An aspartate set among the valines, glycine and serine of one edge of a β-sheet gave this site its most distinctive feature, a negative charge beside a largely greasy strand. The target was an IS110 family transposase from Enterobacteriaceae, possibly a single domain of it, and the binder was a 65-residue miniprotein. All structures and effects reported here were computed with a structure prediction model, and no experiment has confirmed them.

Target sequence: MAGKVTETAVVGSVDTHKDLHVAAVVDQNNKVLRSLYFSTTRQGYQRMLAWMTSFGALKRIGVQCTGTDGSSLLRYLQNAGLEVLEVSAPD
Starting binder sequence: SASLSRLDIIIRVLTFALKKYRKLRRALREAGGEEEEEEMEVEIDESDLAMMQRWFEEYLEAAQS

Computed backbone of the complex, before any changes:
């Protein structure tokens, strides 16, 4: 019964591209905590997820999908049990 | 409840700001002629993060008006 029951909640976002993915994490106060580039490999996916969860409880991830690059990441995150939102281009 | 739509808006706007930043960096690299492909974990520095924060706040405000 020692320790906290809840952790800081964070939300992640990823803009996918064939060469690199760029990710950002924001807290509950809409503060962008950090942003990094990651490779478009399975190792890059693994490092991205570990990095995002290091900031707190990762509640939801948005993925900008254009073609197969975004689909692979989306599937990886969904198979990891995360709530993933597909993001289309705004206009 | 509106909680799902609020998170959806936050994520969409953040993703847009992130895409804007990636496009800017690509344009600067092409103009400068430097090809920096040394590391996969390229940290976005404090000044760029502040710019992204400002874009995020502006777009979020517009989306909720």
């Amino acid at each position: 019964m020692a320790g906290k029951v809840t952790e800081t909640a964070v939300v992640g976002s990823v803009d996918t591209h064939k060469d690199l993915h760029v990710a950002a994490v924001v807290d509950q106060n809409n503060k962008v905590l950090r942003s990094l580039y990651f490779s478009t490999t399975r190792q890059g996916y693994q490092r991205m997820l570990a990095w995002m969860t290091s900031f707190g409880a990762l509640k939801r991830i948005g993925v900008q999908c254009t073609g197969t690059d975004g689909s692979s990441l989306l599937r990886y995150l969904q198979n990891a049990g995360l709530e993933v939102l597909e993001v289309s281009a705004p206009d | 409840s509106a909680s799902l739509s609020r998170l959806d808006i936050i994520i969409r706007v953040l993703t847009f700001a992130l895409k804007k930043y990636r496009k800017l960096r690509r344009a600067l690299r092409e103009a400068g002629g430097e090809e920096e492909e040394e590391e996969m974990e390229v940290e976005i520095d404090e000044s760029d993060l502040a710019m992204m924060q400002r874009w995020f706040e502006e777009y979020l405000e517009a989306a909720q008006s």

The aspartate was the target's D15. In the starting model, R22 on the binder's first helix formed a salt bridge with it, while I11, L14 and L18 of the same helix covered the target's V11, S13, V14, V26 and A24. Binder D8 paired with the target's R60. A binder loop ran alongside a target strand, with V42 and I44 hydrogen-bonding through their backbones to the target's Y37 and S35, and E43 forming a salt bridge with the target's R34. On the second helix, L49, Q53 and F56 met the target around N30 and V32.

The first variant combined four edits: I to R at position 10, L to F at position 14, Y to I at position 21 and F to L at position 56. In the parent, L14 packed on the target's S13 and V26, F56 on V26 and N30, and I10 and Y21 made only marginal contacts. Together the edits seemed to hurt predicted binding badly, and the parent was kept. The model no longer placed the binder with confidence, so no new contacts could be read. One possible reason is that the larger aromatic ring at position 14 fitted poorly, but the four effects could not be separated.

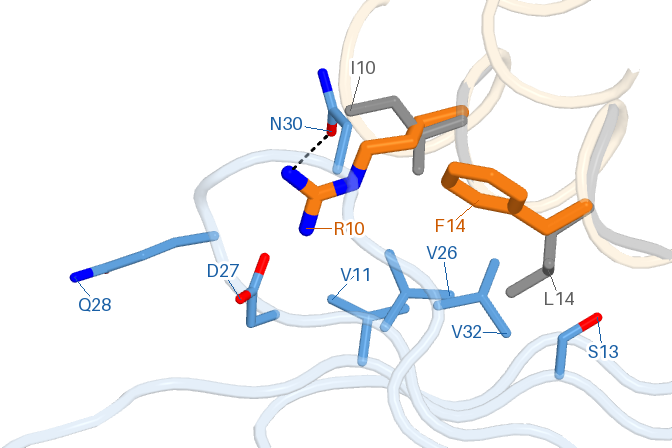
Close-up of L to F at position 14 and I to R at position 10, with old side chains gray, new ones orange and target residues, including V11, S13, V26 and N30, blue. Only one of the repeated predictions is pictured each time, with dashes for its possible hydrogen bonds; a bond that most other predictions lack is treated as absent in the text.

The next variant carried I to K at position 10, R to L at position 22, R to N at position 26 and F to R at position 56. R22 held the salt bridge with the target's D15 and packed on H17 and V22; F56 packed on V26 and N30; R26 had no steady contact. With these edits made, the binder was predicted to bind far worse, and the parent stood. Confidence in the pose was lost. The removal of the charge facing D15 probably contributed, although three other edits came with it.

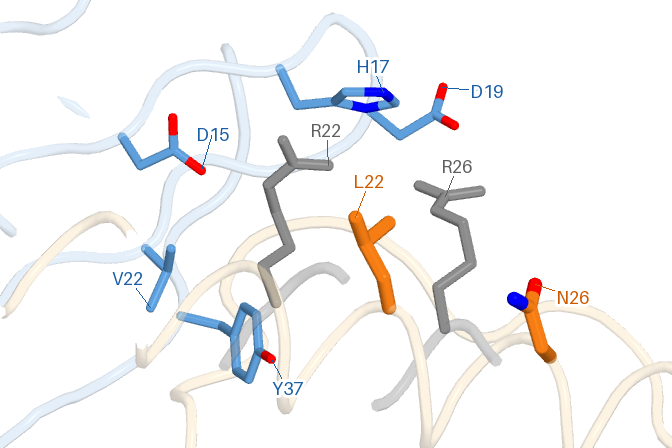
Close-up of R to L at position 22 and R to N at position 26, laid onto the earlier design's pose, with the target's D15, H17, D19, V22 and Y37.

A single edit followed, F to L at position 16, where the phenylalanine only grazed the target's P90. The predicted outcome was a gain in binding, and L16 was carried into the new parent. The leucine itself had no steady contact. Elsewhere, binder E43 gained a hydrogen bond to the target's W51 and F56 began packing on V32. The direct contacts did not explain the gain.

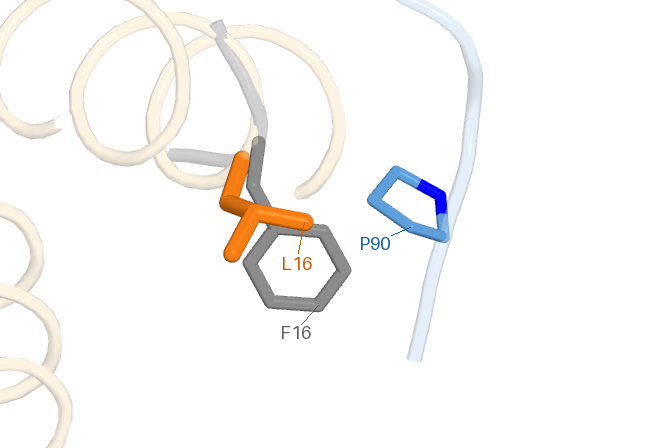
Close-up of F to L at position 16 beside the target's P90.

Four edits were then combined: R to M at position 12, L to I at position 14, E to R at position 43 and F to D at position 56. R12 lightly touched the target's L85 and V87, L14 packed on S13, A24 and V26, E43 paired with R34, and F56 packed on V26, N30 and V32. The set seemed to hurt predicted binding severely and was dropped. No reliable pose remained. An arginine at position 43 would have faced the target's R34 with like charge, a likely but unisolated cause.

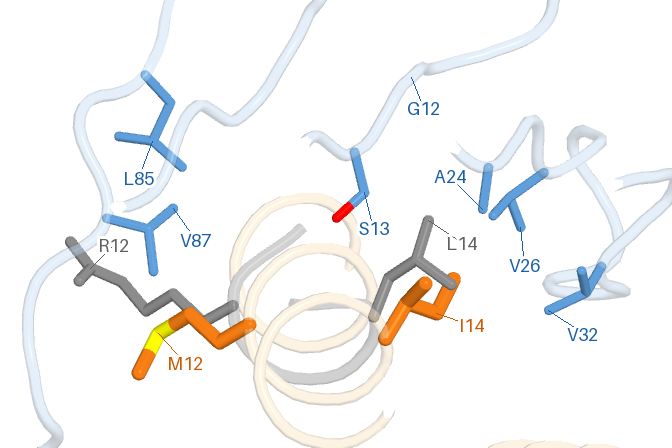
Close-up of L to I at position 14 and R to M at position 12, with the target's G12, S13, A24, V26, V32, L85 and V87.

Another combination had L to M at position 7, K to N at position 19, M to L at position 52 and F to M at position 56. L7 packed on the target's R60, K19 lightly touched D15, Q64 and A89, M52 packed on S35, and F56 covered V26, N30 and V32. With these edits, the binder was predicted to bind worse, and the parent was retained. M7 shifted to V11 and K59, N19 hydrogen-bonded to D15, and L52 had little hold on S35, while M56 kept the contacts of F56. Replacing charged K19 with neutral N19 may have weakened the attraction to D15, but no edit could be singled out.

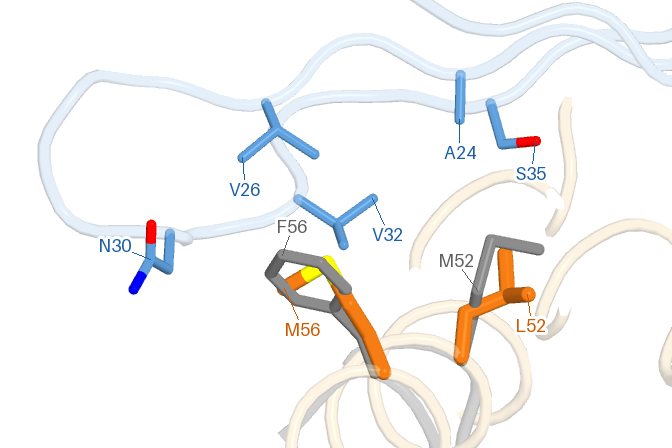
Close-up of F to M at position 56 and M to L at position 52, with the target's A24, V26, N30, V32 and S35.

The edit T to A at position 15 was tested alone. T15 hydrogen-bonded to the target's S13 and packed on Q64 and V87. The predicted outcome was no real change in binding, and the parent kept its threonine. A15 packed only on Q64, but the backbone of binder I11 now hydrogen-bonded to S13 and R12 packed on V87. These replacements plausibly offset the lost hydroxyl.

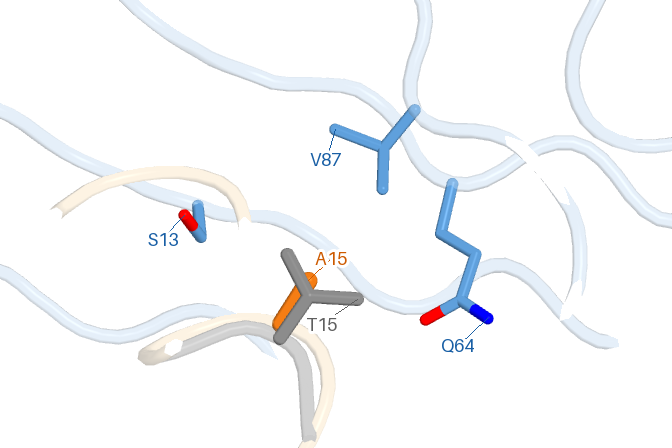
Close-up of T to A at position 15, with the target's S13, Q64 and V87.

At position 18, L was changed to F. The leucine sat in a pocket formed by the target's S13, V14, D15, V22, A23 and A24. This edit seemed to hurt predicted binding greatly, and it was not kept. The model gave no trustworthy placement. The bulkier aromatic ring was probably too large for a surface shaped by such small residues.

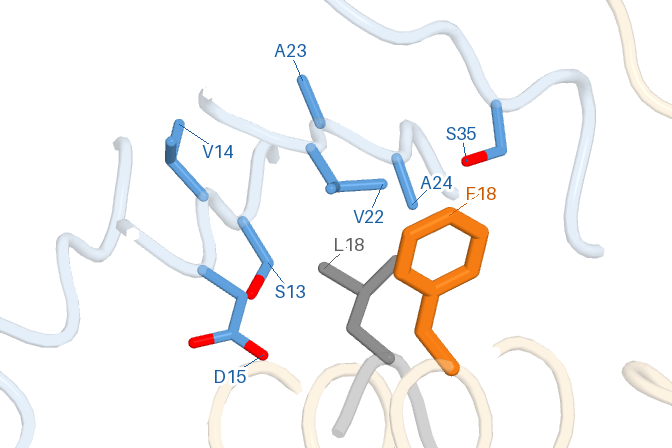
Close-up of L to F at position 18, with the target's S13, V14, D15, V22, A23, A24 and S35.

Position 43 was then edited alone, E to I. The glutamate formed a salt bridge with the target's R34 and a hydrogen bond to W51. With isoleucine there, the binder was predicted to bind far worse, and E43 stayed. The pose was again unreliable. An uncharged side chain could not pair with R34, which probably mattered.

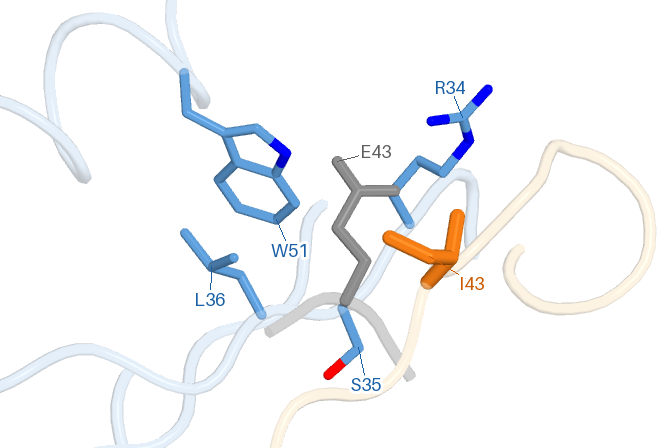
Close-up of E to I at position 43, laid onto the earlier design's pose, with the target's R34, S35, L36 and W51.

R to L at position 22 was now made by itself. In the parent, R22 paired with D15, hydrogen-bonded to the target backbone at D15 and L20, and packed on H17. The predicted outcome was a loss of binding, and the arginine was retained. L22 packed on D15, V22 and Y37, and binder L18 lost its packing on S13, A23 and A24. The likely reason is that leucine offered no charge to answer D15.

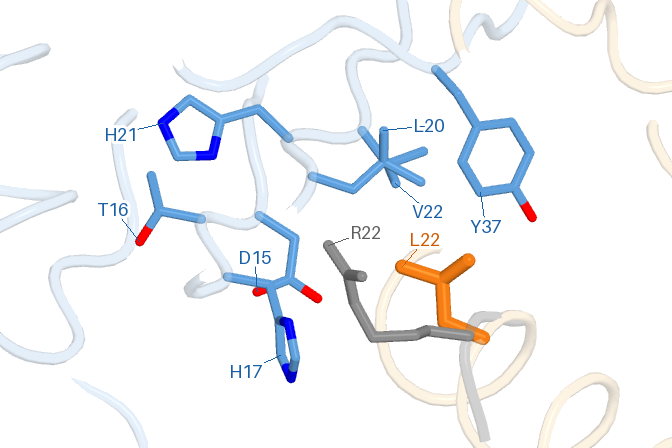
Close-up of R to L at position 22, with the target's D15, T16, H17, L20, H21, V22 and Y37.

In the binder loop, I was changed to N at position 44. I44 packed on the target's S35 and Y37 and paired with S35 through its backbone. The edit seemed to hurt predicted binding and was set aside. N44 kept the backbone pairing and added side-chain hydrogen bonds to S35, but lost its packing on Y37, and neighboring V42 lost its own backbone bond to Y37. A polar side chain was probably a poor substitute for a greasy one beside that tyrosine.

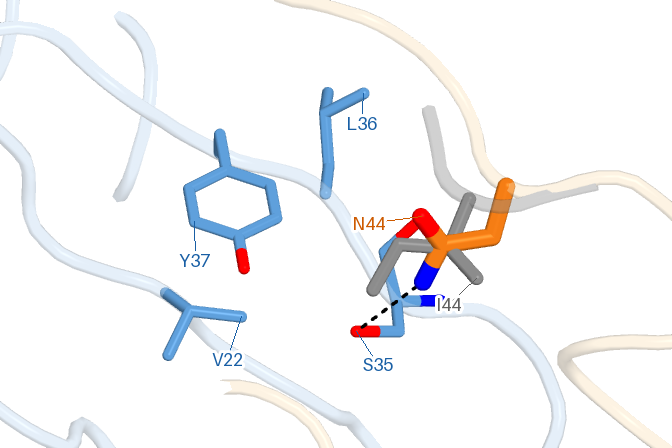
Close-up of I to N at position 44, with the target's V22, S35, L36 and Y37.

Near the end of the second helix, L was changed to Y at position 60, where the leucine packed on the target's N30. With this edit, the binder was predicted to bind worse, and L60 was kept. Y60 made only slight contact with N30, while binder E43 gained packing on L36. The larger, more polar ring may have suited the spot less well, though these contacts explained little.

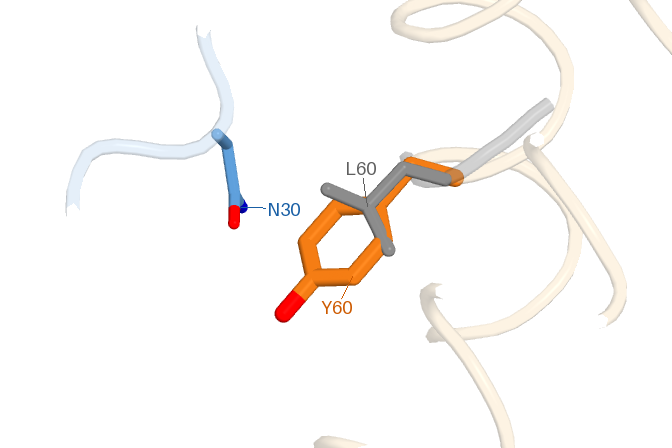
Close-up of L to Y at position 60 beside the target's N30.

Position 44 was revisited with I to L, against the same packing on S35 and Y37 and the same backbone pairing. The predicted outcome was a large loss of binding, and isoleucine remained. No confident placement survived. Leucine matches isoleucine closely in size and polarity, so simple chemistry did not account for the result.

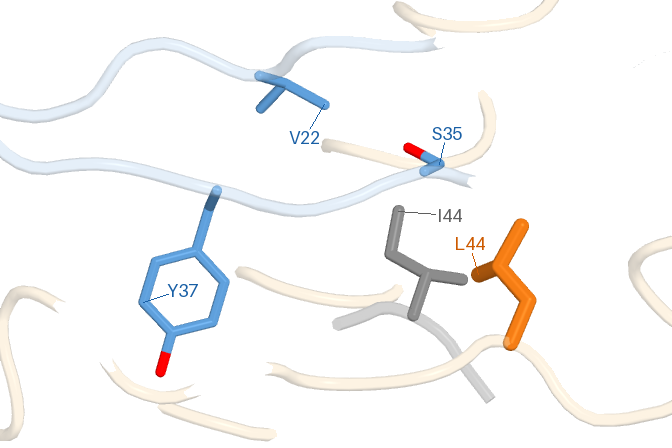
Close-up of I to L at position 44, with the target's V22, S35 and Y37.

A further combination held R to M at position 6, K to A at position 19, M to E at position 40 and M to W at position 52. R6, K19 and M40 made only light contacts, with N30, with D15, Q64 and A89, and with Y37 respectively; M52 packed on S35. The set seemed to hurt predicted binding heavily and was rejected. The pose could not be trusted. Loss of the positive charge near D15 may have played a part, but the combination hid each contribution.

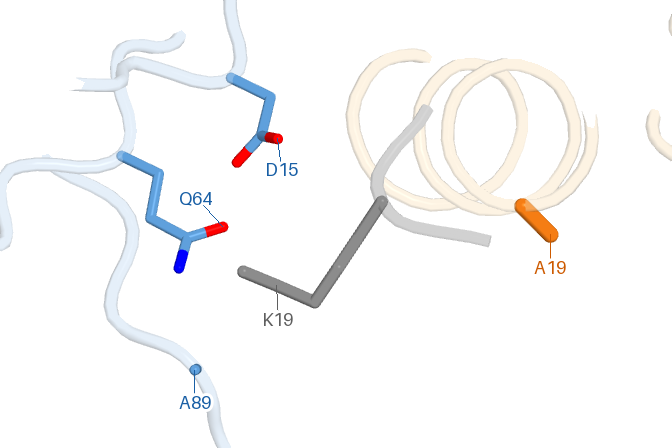
Close-up of K to A at position 19, laid onto the earlier design's pose, with the target's D15, Q64 and A89.

The next variant joined L to E at position 7, K to R at position 19, M to P at position 40 and E to G at position 41. L7 packed on the target's R60, K19 and M40 touched the surface lightly, and E41 formed a salt bridge with R47. With these edits, the binder was predicted to bind better, and all four entered the new parent. E7 formed a salt bridge with R60, R19 packed on Q64, P40 packed on L20, F38 and S39, and the backbone of G41 paired with Y37. The acid opposite R60 was a sensible charge match, but the gain belonged to the set.

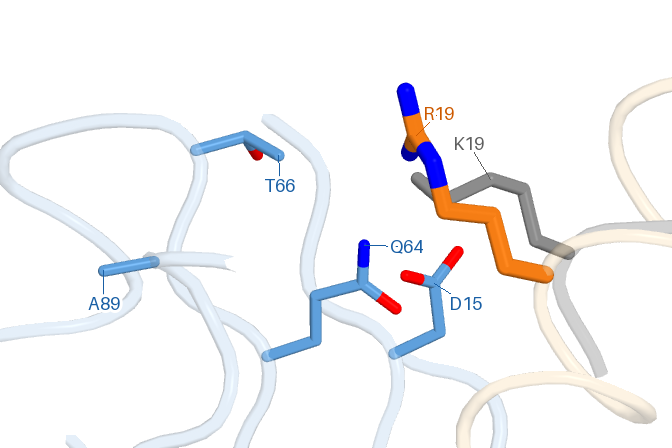
Close-up of K to R at position 19, with the target's D15, Q64, T66 and A89.

E to Y at position 37 was tested in this new parent, where the glutamate had no steady target contact. The predicted outcome was no real change in binding, and E37 was kept. Y37 of the binder found no steady contact either, consistent with a position outside the interface.

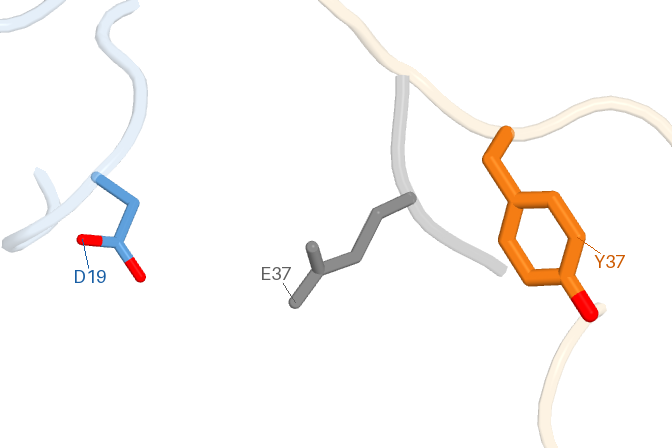
Close-up of E to Y at position 37, with the target's D19.

T to A at position 15 was tried again in the new parent, with the threonine still bonded to S13 and packed on Q64 and V87. This time the edit seemed to help predicted binding, and A15 was carried forward. A15 kept both packing contacts, and its backbone hydrogen-bonded to Q64; I11 again bonded to S13 through its backbone. Retained packing on V87 may explain the difference from the earlier test, though how the new surroundings brought it about was unclear.

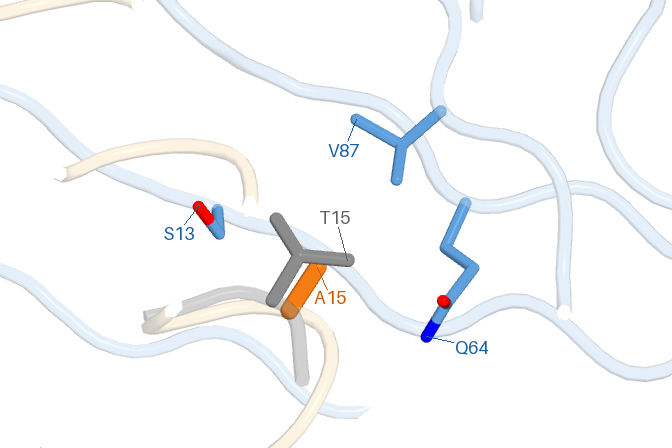
Close-up of T to A at position 15 in the later parent, with the target's S13, Q64 and V87.

One more variant combined E to K at position 7, L to R at position 18, E to D at position 43 and I to V at position 44. E7 packed on the target's V11, L18 filled the pocket of S13, V14, V22, A23 and A24, E43 paired with R34 and packed on L36, and I44 packed on S35 and Y37. With these edits, the binder was predicted to bind far worse, and the parent stood. No dependable pose was obtained. A long, charged arginine in the greasy pocket at position 18 was a probable cause, but not an isolated one.

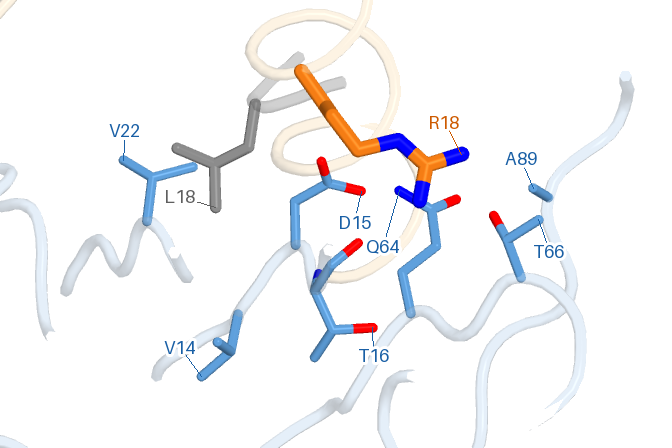
Close-up of L to R at position 18, laid onto the earlier design's pose, with the target's V14, D15, T16, V22, Q64, T66 and A89.

The overall best design was therefore the parent carrying E7, A15, L16, R19, P40 and G41, predicted to bind far better than the starting binder.

Final binder sequence: SASLSREDIIIRVLALALRKYRKLRRALREAGGEEEEEEPGVEIDESDLAMMQRWFEEYLEAAQS

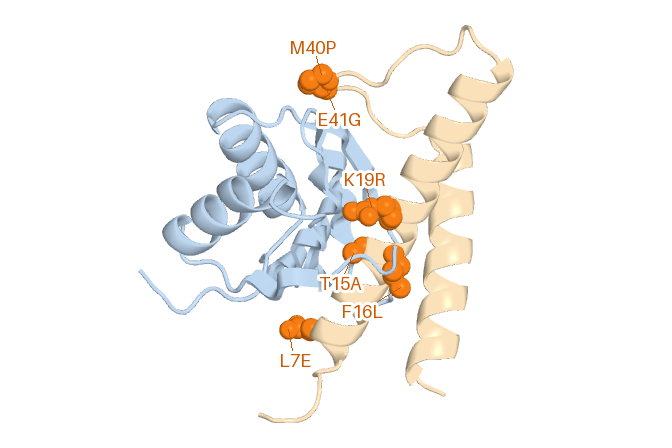
The whole final complex, with the target pale blue, the binder pale orange and the side chains that differ from the start shown as orange spheres.

For this target, the predictions favored a first helix with a greasy face and a charged rim. Leucine at position 18 suited the small pocket around A23 and A24, where phenylalanine alone was costly. Leucine at 14 was also favored, though its replacements were tested only in combinations. Arginine at 22 answered D15, and leucine there was worse on its own. Arginine at 19, which also paired with D15 in the final model, and acids at 7 and 8 facing R60 fitted the same charge pattern, with 19 and 7 supported only by grouped edits. Alanine at 15 was neutral in one setting and helpful in another.

In the loop, the predictions favored glutamate at 43 opposite R34 and isoleucine at 44 against S35 and Y37; even leucine at 44 was poorly tolerated. Proline at 40 and glycine at 41 came with a gain but were never separated. On the second helix, leucine at 60 was preferred to tyrosine, and phenylalanine at 56 was kept over four alternatives, all in combinations. The designs to avoid, by these predictions, were those that removed the charges facing D15 or R34, or put bulk or charge into the pocket at 18.